Side-chain requirements of a minibinder for a Pandoraea MmcQ/YjbR protein

A site that mixes exposed hydrophobic groups with flexible lysines and arginines poses a chemical problem: a binder must cover the former without stranding the latter away from water. The target, an MmcQ/YjbR family DNA-binding protein from Pandoraea, presented such a site, built mainly of strands and loops.

Target sequence: MPSTIRNSLVWVFDAFEHDESYLRKRMFGAEAAYVNGRQCLAVIDRDAPWDGLLVCTSHEHHASLMAEMPVLRPHPVLGKWLYMPQSEDTFEAVASRLTALVLAGDPRIGIEPKPRKPRKAANERVRRG

Starting minibinder, 81 residues in four helices: QLLISEEEWERMKRIFAEIFLEYFADEDYTIEEFEEILYEKYGISERQFREVERRFEEEFGGSFFEYLAEFKAEKEAEAAQ

Predicted starting complex, target first:
């Protein structure tokens, strides 16, 4: 379909293809990978500088992940995520390291869901507390 | 084809960007939780969500993230005033 551009970076997730927990979901034109029920990585293949890999992490892990993979930087819009453009010379190597960390269960990668209330829970705060 | 008024489309763009930045970009929420929050706060159904997502893909060259960046920059400029 010429009116819809396919995401050329989905190959990053080939490392997950034999993991039974792997799911992929579209996210406004980005592709997000879930492994073991956690949203771990996303790839975006749009106009530069929105072309590359996003690491789904939290602010507390930024320093250690960036020390290990210095090409990663906080995303300028999605500040909790780290980002690497596909134009990086080391893109493939860093992408492979990230997928390996995900498969190894690295706790710095993947969003742990907050404990959630049912949809009606907005008014259930606190009588317990 | 998305069949909403231009005023409703402009409203939807702002709501999506605001909630995405507030909950998804800075908090440990998943995309499914973003969808649930839109339902809970604004009554946006799954059908409406998919229609908005499809229109972003068509009108912005498929780049919600470019709109999000513009929205964030506008908010930061307003806060600096």
């Amino acid at each position: 379909m010429p009116s819809t551009i396919r995401n050329s970076l989905v190959w990053v997730f080939d490392a997950f293809e034999h993991d039974e927990s792997y799911l992929r979901k579209r996210m406004f034109g980005a592709e997000a990978a879930y492994v073991n029920g956690r949203q771990c990585l996303a790839v975006i293949d749009r106009d530069a500088p929105w072309d590359g890999l996003l690491v789904c992490t939290s602010h507390e892990h930024h320093a250690s992940l960036m020390a290990e993979m210095p090409v990663l930087r906080p995303h300028p819009v999605l500040g909790k995520w780290l980002y690497m453009p596909q134009s990086e010379d080391t893109f493939e190597a860093v992408a492979s390291r990230l997928t390996a960390l995900v498969l190894a269960g690295d706790p710095r990668i993947g969003i742990e869901p907050k404990p959630r209330k049912p949809r009606k829970a907005a008014n259930e705060r606190v009588r317990r507390g | 084809q998305l069949l909403i008024s231009e005023e409703e489309w402009e409203r939807m763009k702002r709501i999506f960007a605001e909630i995405f930045l507030e909950y998804f970009a800075d908090e440990d929420y998943t995309i499914e939780e973003f969808e649930e929050i839109l339902y809970e706060k604004y009554g946006i159904s799954e059908r409406q969500f998919r229609e908005v997502e499809r229109r972003f893909e068509e009108e912005f060259g498929g780049s919600f993230f470019e709109y999000l960046a513009e929205f964030k920059a506008e908010k930061e400029a307003e806060a600096a005033q």

All structures and binding effects were computed, not measured. Each round made substitutions in the template, the best binder up to that point.

(1) The first round put aspartate in place of Ala25, which touched target Leu78 and Lys80, and lysine in place of Glu57, which paired with target Arg26. The predicted complex was far looser than the template's. No reliable binding geometry emerged; aspartate may have crowded the target loop, or lysine repelled the arginine.

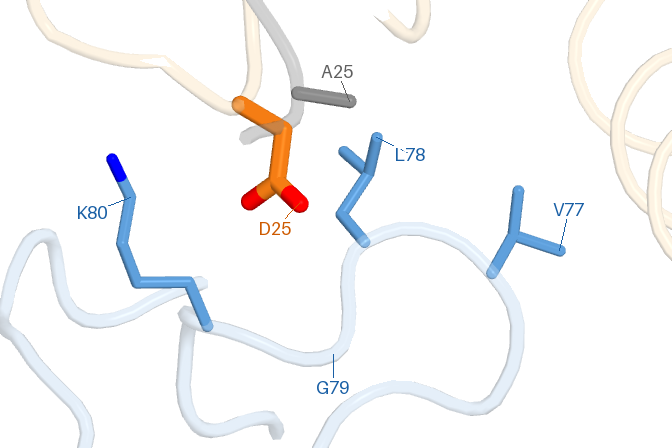
Aspartate in place of Ala25 near target Leu78 and Lys80, with the old side chain gray, the new orange and target residues blue. Throughout, dashed lines are the polar contacts of just the one model drawn; the text goes by what most predictions agree on, which may be fewer bonds.

(2) Arginine stood in place of Ala25, asparagine of Tyr29, and leucine of both Glu36 and Ala69. Tyr29 had contacted target Lys80 and Lys114, Ala69 had grazed target Trp50 and Val77, and Glu36 had no steady partner. Together, these appeared to disfavor predicted binding. The variant could not be placed with confidence, leaving the cause unresolved.

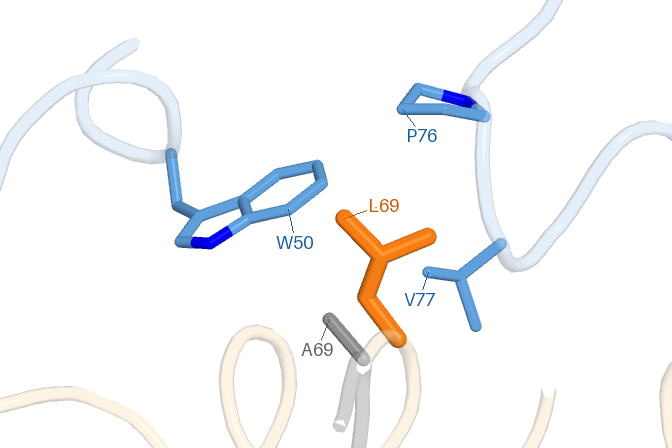
Leucine in place of Ala69, near target Trp50 and Val77.

(3) Aspartate was put in place of the unpartnered Glu36, and tyrosine in place of Phe64, which rested on target Phe28. The computed outcome was essentially no change, and the template stayed. Asp36 paired with target Arg116 and Arg119 while Tyr64 only brushed target Phe28, effects that were perhaps small or offsetting.

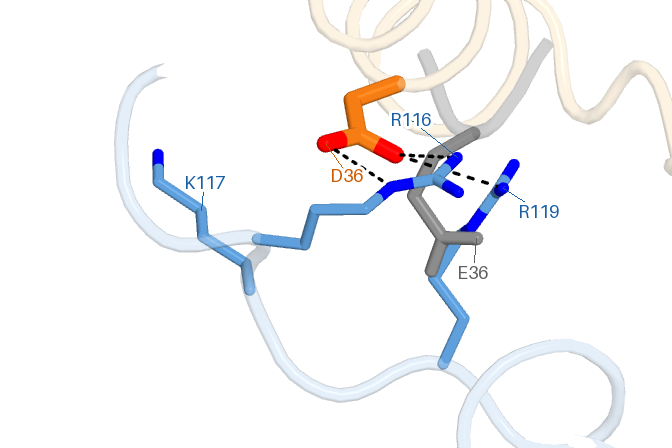
Aspartate in place of Glu36, near target Arg116 and Arg119.

(4) This round combined tryptophan in place of Phe16, lysine of Phe24, aspartate of Glu36 and tyrosine of Phe65. The phenylalanines had covered, respectively, target Phe28, target Trp81 and a target patch including Met27, Ile44 and Trp50. Once introduced, the substitutions impaired predicted binding. No dependable complex resulted; added bulk or polarity may have suited these nonpolar contacts poorly.

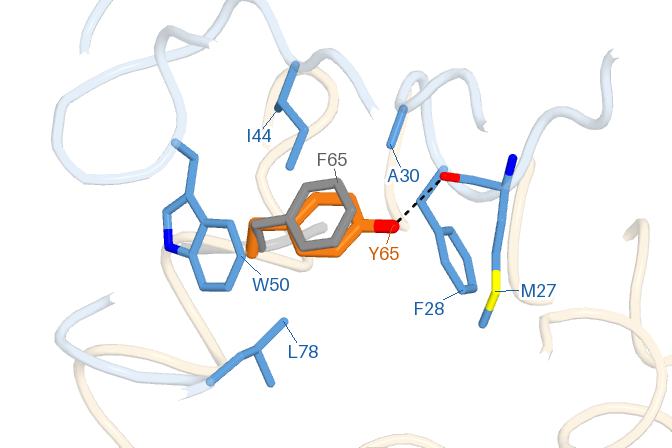
Tyrosine in place of Phe65, near target Phe28, Ile44 and Trp50.

(5) Histidine went in place of Asp26, serine of Glu27, methionine of Glu53 and lysine of Gly62. Asp26 had scarcely met the target, whereas the others bonded to target Lys114, Phe28 and Arg46, respectively. The variant's modelled engagement faded sharply. Its placement was uncertain, but lost polar bonds or glycine flexibility could have contributed.

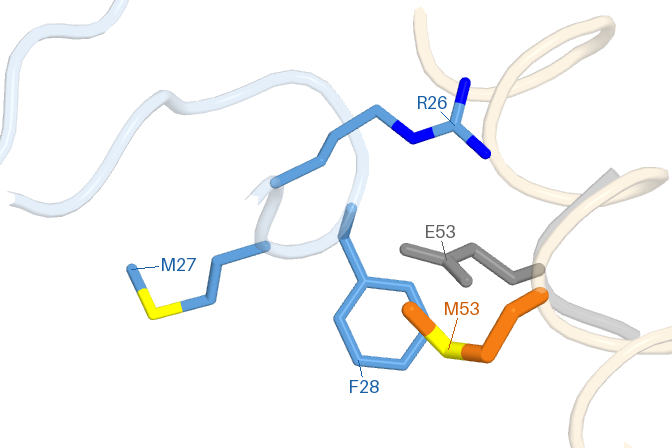
Methionine in place of Glu53, overlaid on the template's pose, near target Arg26, Met27 and Phe28.

(6) The binder was modified through phenylalanine in place of Ile31, which lay in helix 2 against target Met27 and Phe28. Predicted affinity rose, and the variant became the template. Phe31 left target Phe28 and spread over target Lys25, Met27, Ala30 and Ala32, keeping its backbone bond to target Gln39. A broad ring probably filled the space above the two small alanines better.

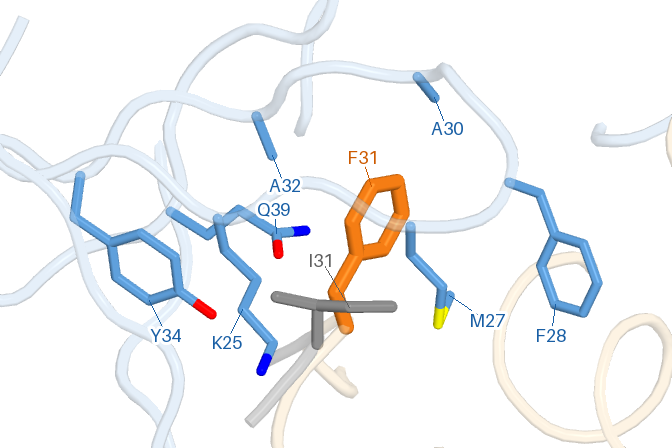
Phenylalanine in place of Ile31, near target Met27, Ala30 and Ala32.

(7) Tyrosine was tried in place of Glu32, then paired with target Arg116, and aspartate in place of Glu66, which contacted target Asp47. The predicted complex was about as tight as that of the template, which was retained. Tyr32 hydrogen-bonded to target Arg116 and, through backbone, target Tyr34, possibly compensating for the salt bridge; Asp66 still faced a like charge.

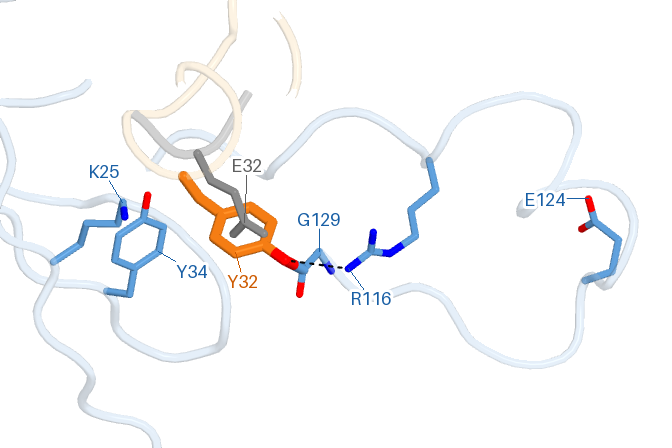
Tyrosine in place of Glu32, near target Lys25, Tyr34 and Arg116.

(8) Aspartate went in place of Glu35, a partner of target Lys25, and serine in place of Ala69, which skimmed target Trp50. Taken together, they appeared to favor predicted binding and were carried forward. Asp35 formed salt bridges with target Arg116 and Arg119, and Ser69 hydrogen-bonded to target Trp50. Either could have supplied the gain.

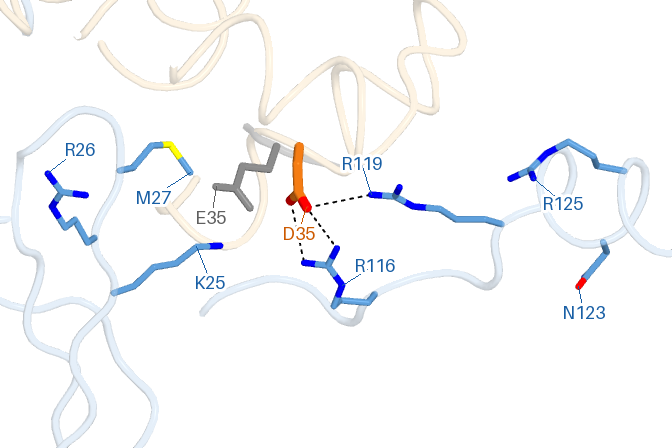
Aspartate in place of Glu35, near target Lys25, Arg116 and Arg119.

(9) The binder received leucine in place of Phe20, glutamate of Asp28, serine of Glu33 and proline of Glu40. These had touched, in order, target Leu78, Ile111, Pro113 and, faintly, Lys117. The computed outcome was a steep decline. Leu20 shifted to target Phe28, Glu28 kept only marginal contact, and Ser33 and Pro40 had no steady partners. Loss of grip on the target loop around Lys114 probably contributed, and proline may have disturbed helix 2.

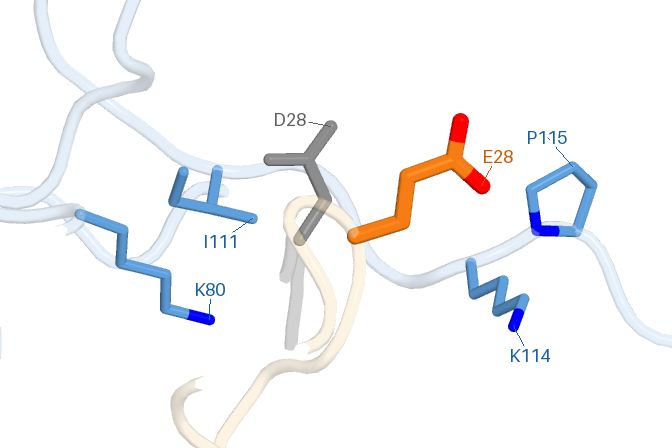
Glutamate in place of Asp28, near target Ile111 and Lys114.

(10) Isoleucine stood in place of Phe24, aspartate of Glu33 and tyrosine of Phe34. The first had bonded through backbone to target Trp81, the second met target Pro113 and Lys114, and the third target Met27 and Phe28. Introduced together, they improved predicted binding and entered the template. Their own contacts were unchanged and did not explain the gain, although binder Phe31 engaged target Gln39 and binder Glu32 regained target Lys25.

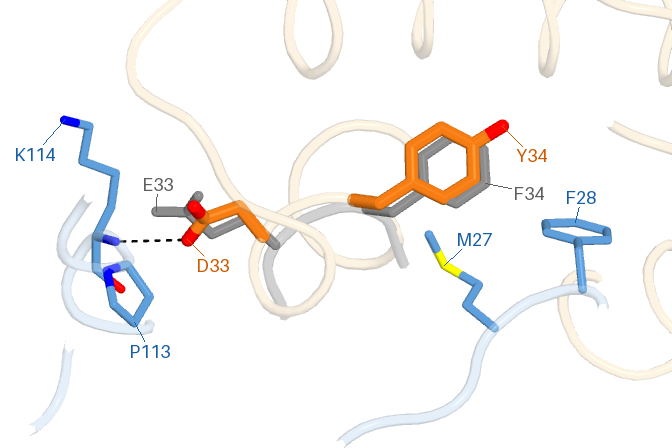
Aspartate in place of Glu33 and tyrosine in place of Phe34, near target Met27, Phe28, Pro113 and Lys114.

(11) Lysine was put in place of Glu36, by now paired with target Arg116 and Arg119. Modelled engagement remained about steady, and the template was kept. Lys36 merely grazed target Arg116, suggesting that the lost salt bridges had been worth little, as is common for exposed ion pairs.

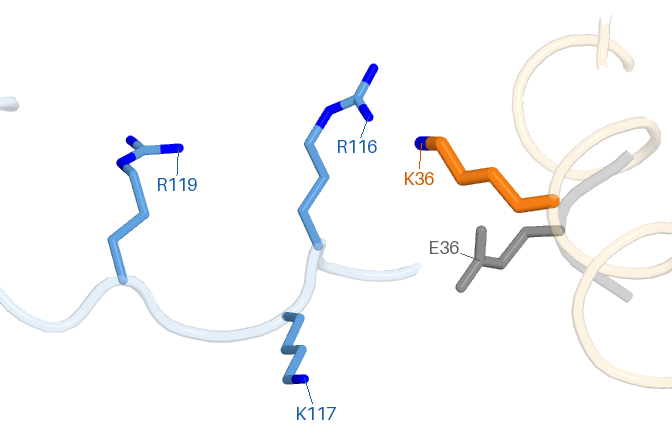
Lysine in place of Glu36, near target Arg116 and Arg119.

(12) The binder was modified through leucine in place of Met12, glycine of Ala25, aspartate of Glu32 and glutamine of Arg55. Only Ala25 (target Leu78 and Lys80) and Glu32 (target Lys25, Tyr34, Pro113 and Arg116) had steady contacts. Predicted affinity rose, and all four were adopted. Gly25 bonded backbone to backbone with target Gly79 as well as Lys80, and Asp32 kept every partner but target Arg116. Glycine may have allowed a closer approach, though its effect was not isolated.

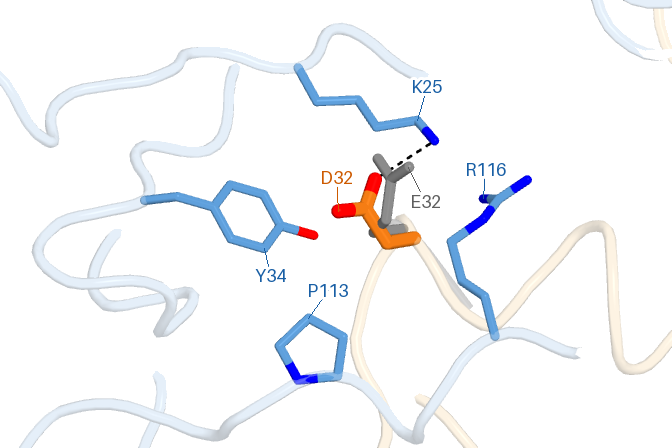
Aspartate in place of Glu32, near target Lys25, Tyr34 and Pro113.

(13) Methionine went in place of Thr30, which hydrogen-bonded to target Tyr34, leucine in place of Phe31 on the target strands, and glycine in place of Phe64 beside target Phe28. The predicted complex was far looser. Met30 lacked the hydrogen bond, Leu31 reached only target Met27, and Gly64 made little contact. Poorer coverage of the strands and a less stable helix 4 were plausible causes.

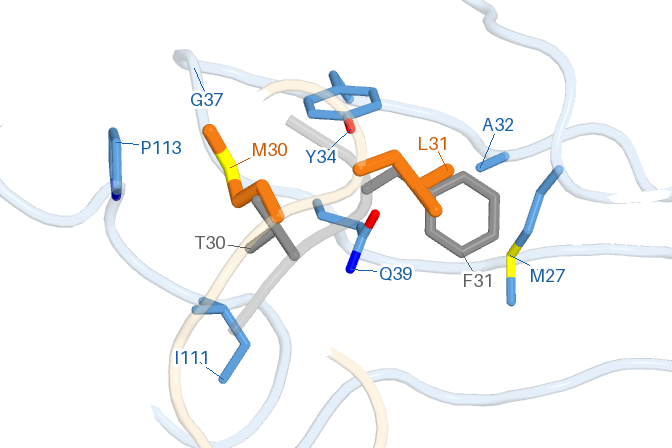
Leucine in place of Phe31 and methionine in place of Thr30, near target Met27, Tyr34 and Gln39.

(14) Tryptophan stood in place of Tyr29 and glutamate of Asp33, both against target Lys114, with asparagine in place of Glu57, which grazed target Ile5, and valine of Phe64, on target Phe28. Jointly, they appeared to disfavor predicted binding strongly. Contacts at these positions changed little, but binder Phe65 lost target Phe28. Valine, a poor helix former, may have shifted its neighbor.

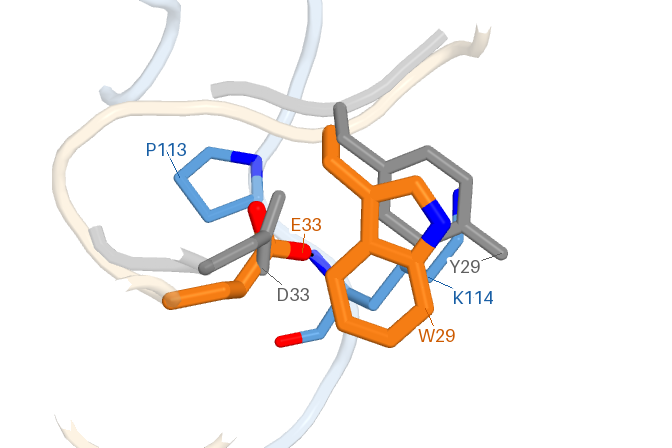
Glutamate in place of Asp33 and tryptophan in place of Tyr29, near target Pro113 and Lys114.

(15) The binder's first loop received glutamine in place of Glu27, backbone-bonded to target Lys80, and tyrosine in place of Asp28, which met target Ser58, Ile111 and Lys114. The computed outcome was no appreciable change, so the template stood. Tyr28 lay against target Ser58 instead of hydrogen-bonding to it, and both residues kept their backbone bonds, which perhaps mattered more than charge.

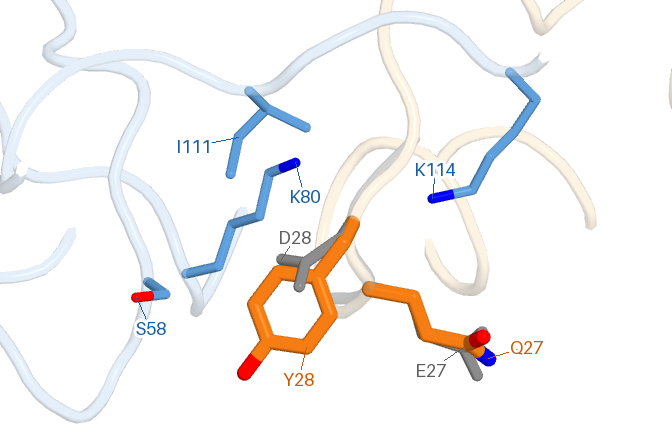
Tyrosine in place of Asp28 and glutamine in place of Glu27, near target Ser58, Lys80 and Ile111.

(16) Glutamate went in place of Tyr29, beside target Lys114; valine in place of Phe65, on target Phe28, Ala30, Ile44 and Trp50; and lysine in place of Glu66, near target Asp47. In this binder they greatly impaired predicted binding. Glu29 gained a salt bridge and Lys66 had no steady partner, while Val65 lost target Phe28 and Ala30. Lost aromatic packing probably outweighed any electrostatic benefit.

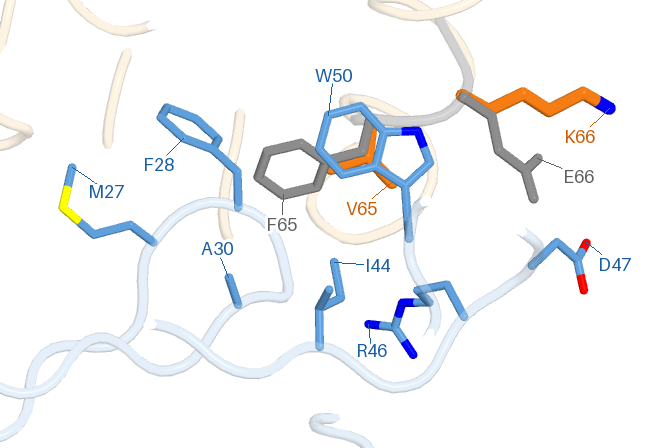
Valine in place of Phe65 and lysine in place of Glu66, near target Phe28, Asp47 and Trp50.

(17) Leucine was tried in place of Ile24, backbone-bonded to target Trp81, glutamine in place of Glu36, paired with target Arg119, and lysine in place of the unengaged Arg50. Modelled engagement held roughly steady, and the template remained. Leu24 kept the backbone bond, Gln36 hydrogen-bonded to target Arg116, and binder Asp35 took up target Arg119, suggesting redundancy among the acids.

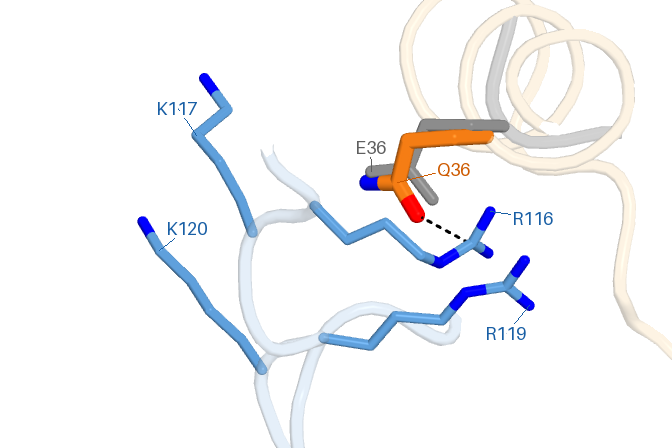
Glutamine in place of Glu36, near target Arg116 and Arg119.

The best design arose in round 12, included the substitutions of rounds 6, 8 and 10, and was predicted to bind far better than the starting design, with a confidently modelled interface.

Final sequence: QLLISEEEWERLKRIFAEIFLEYIGDEDYTFDDYDEILYEKYGISERQFREVERQFEEEFGGSFFEYLSEFKAEKEAEAAQ

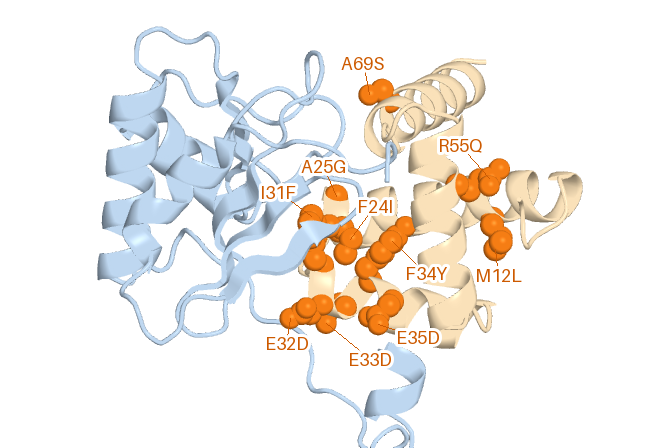
The final complex, with the target pale blue, the binder pale orange and side chains differing from the start as orange spheres.

The predictions favored aromatic side chains over the target's hydrophobic surface: phenylalanine at binder position 31, the only gain isolated to one substitution, and apparently phenylalanine at 65 and an aromatic ring at 64. Around these, they favored backbone bonds from binder positions 24 to 29 to target Gly79, Lys80 and Trp81, and a threonine at binder position 30. Glycine at binder position 25, aspartates at 32, 33 and 35, and serine at 69 accompanied gains, though only in combinations, whereas charge at 27, 28 and 36 seemed dispensable. Also on combined evidence, the predictions argued against charged residues at binder position 25, proline in helix 2, and smaller nonaromatic residues at 31, 64 or 65.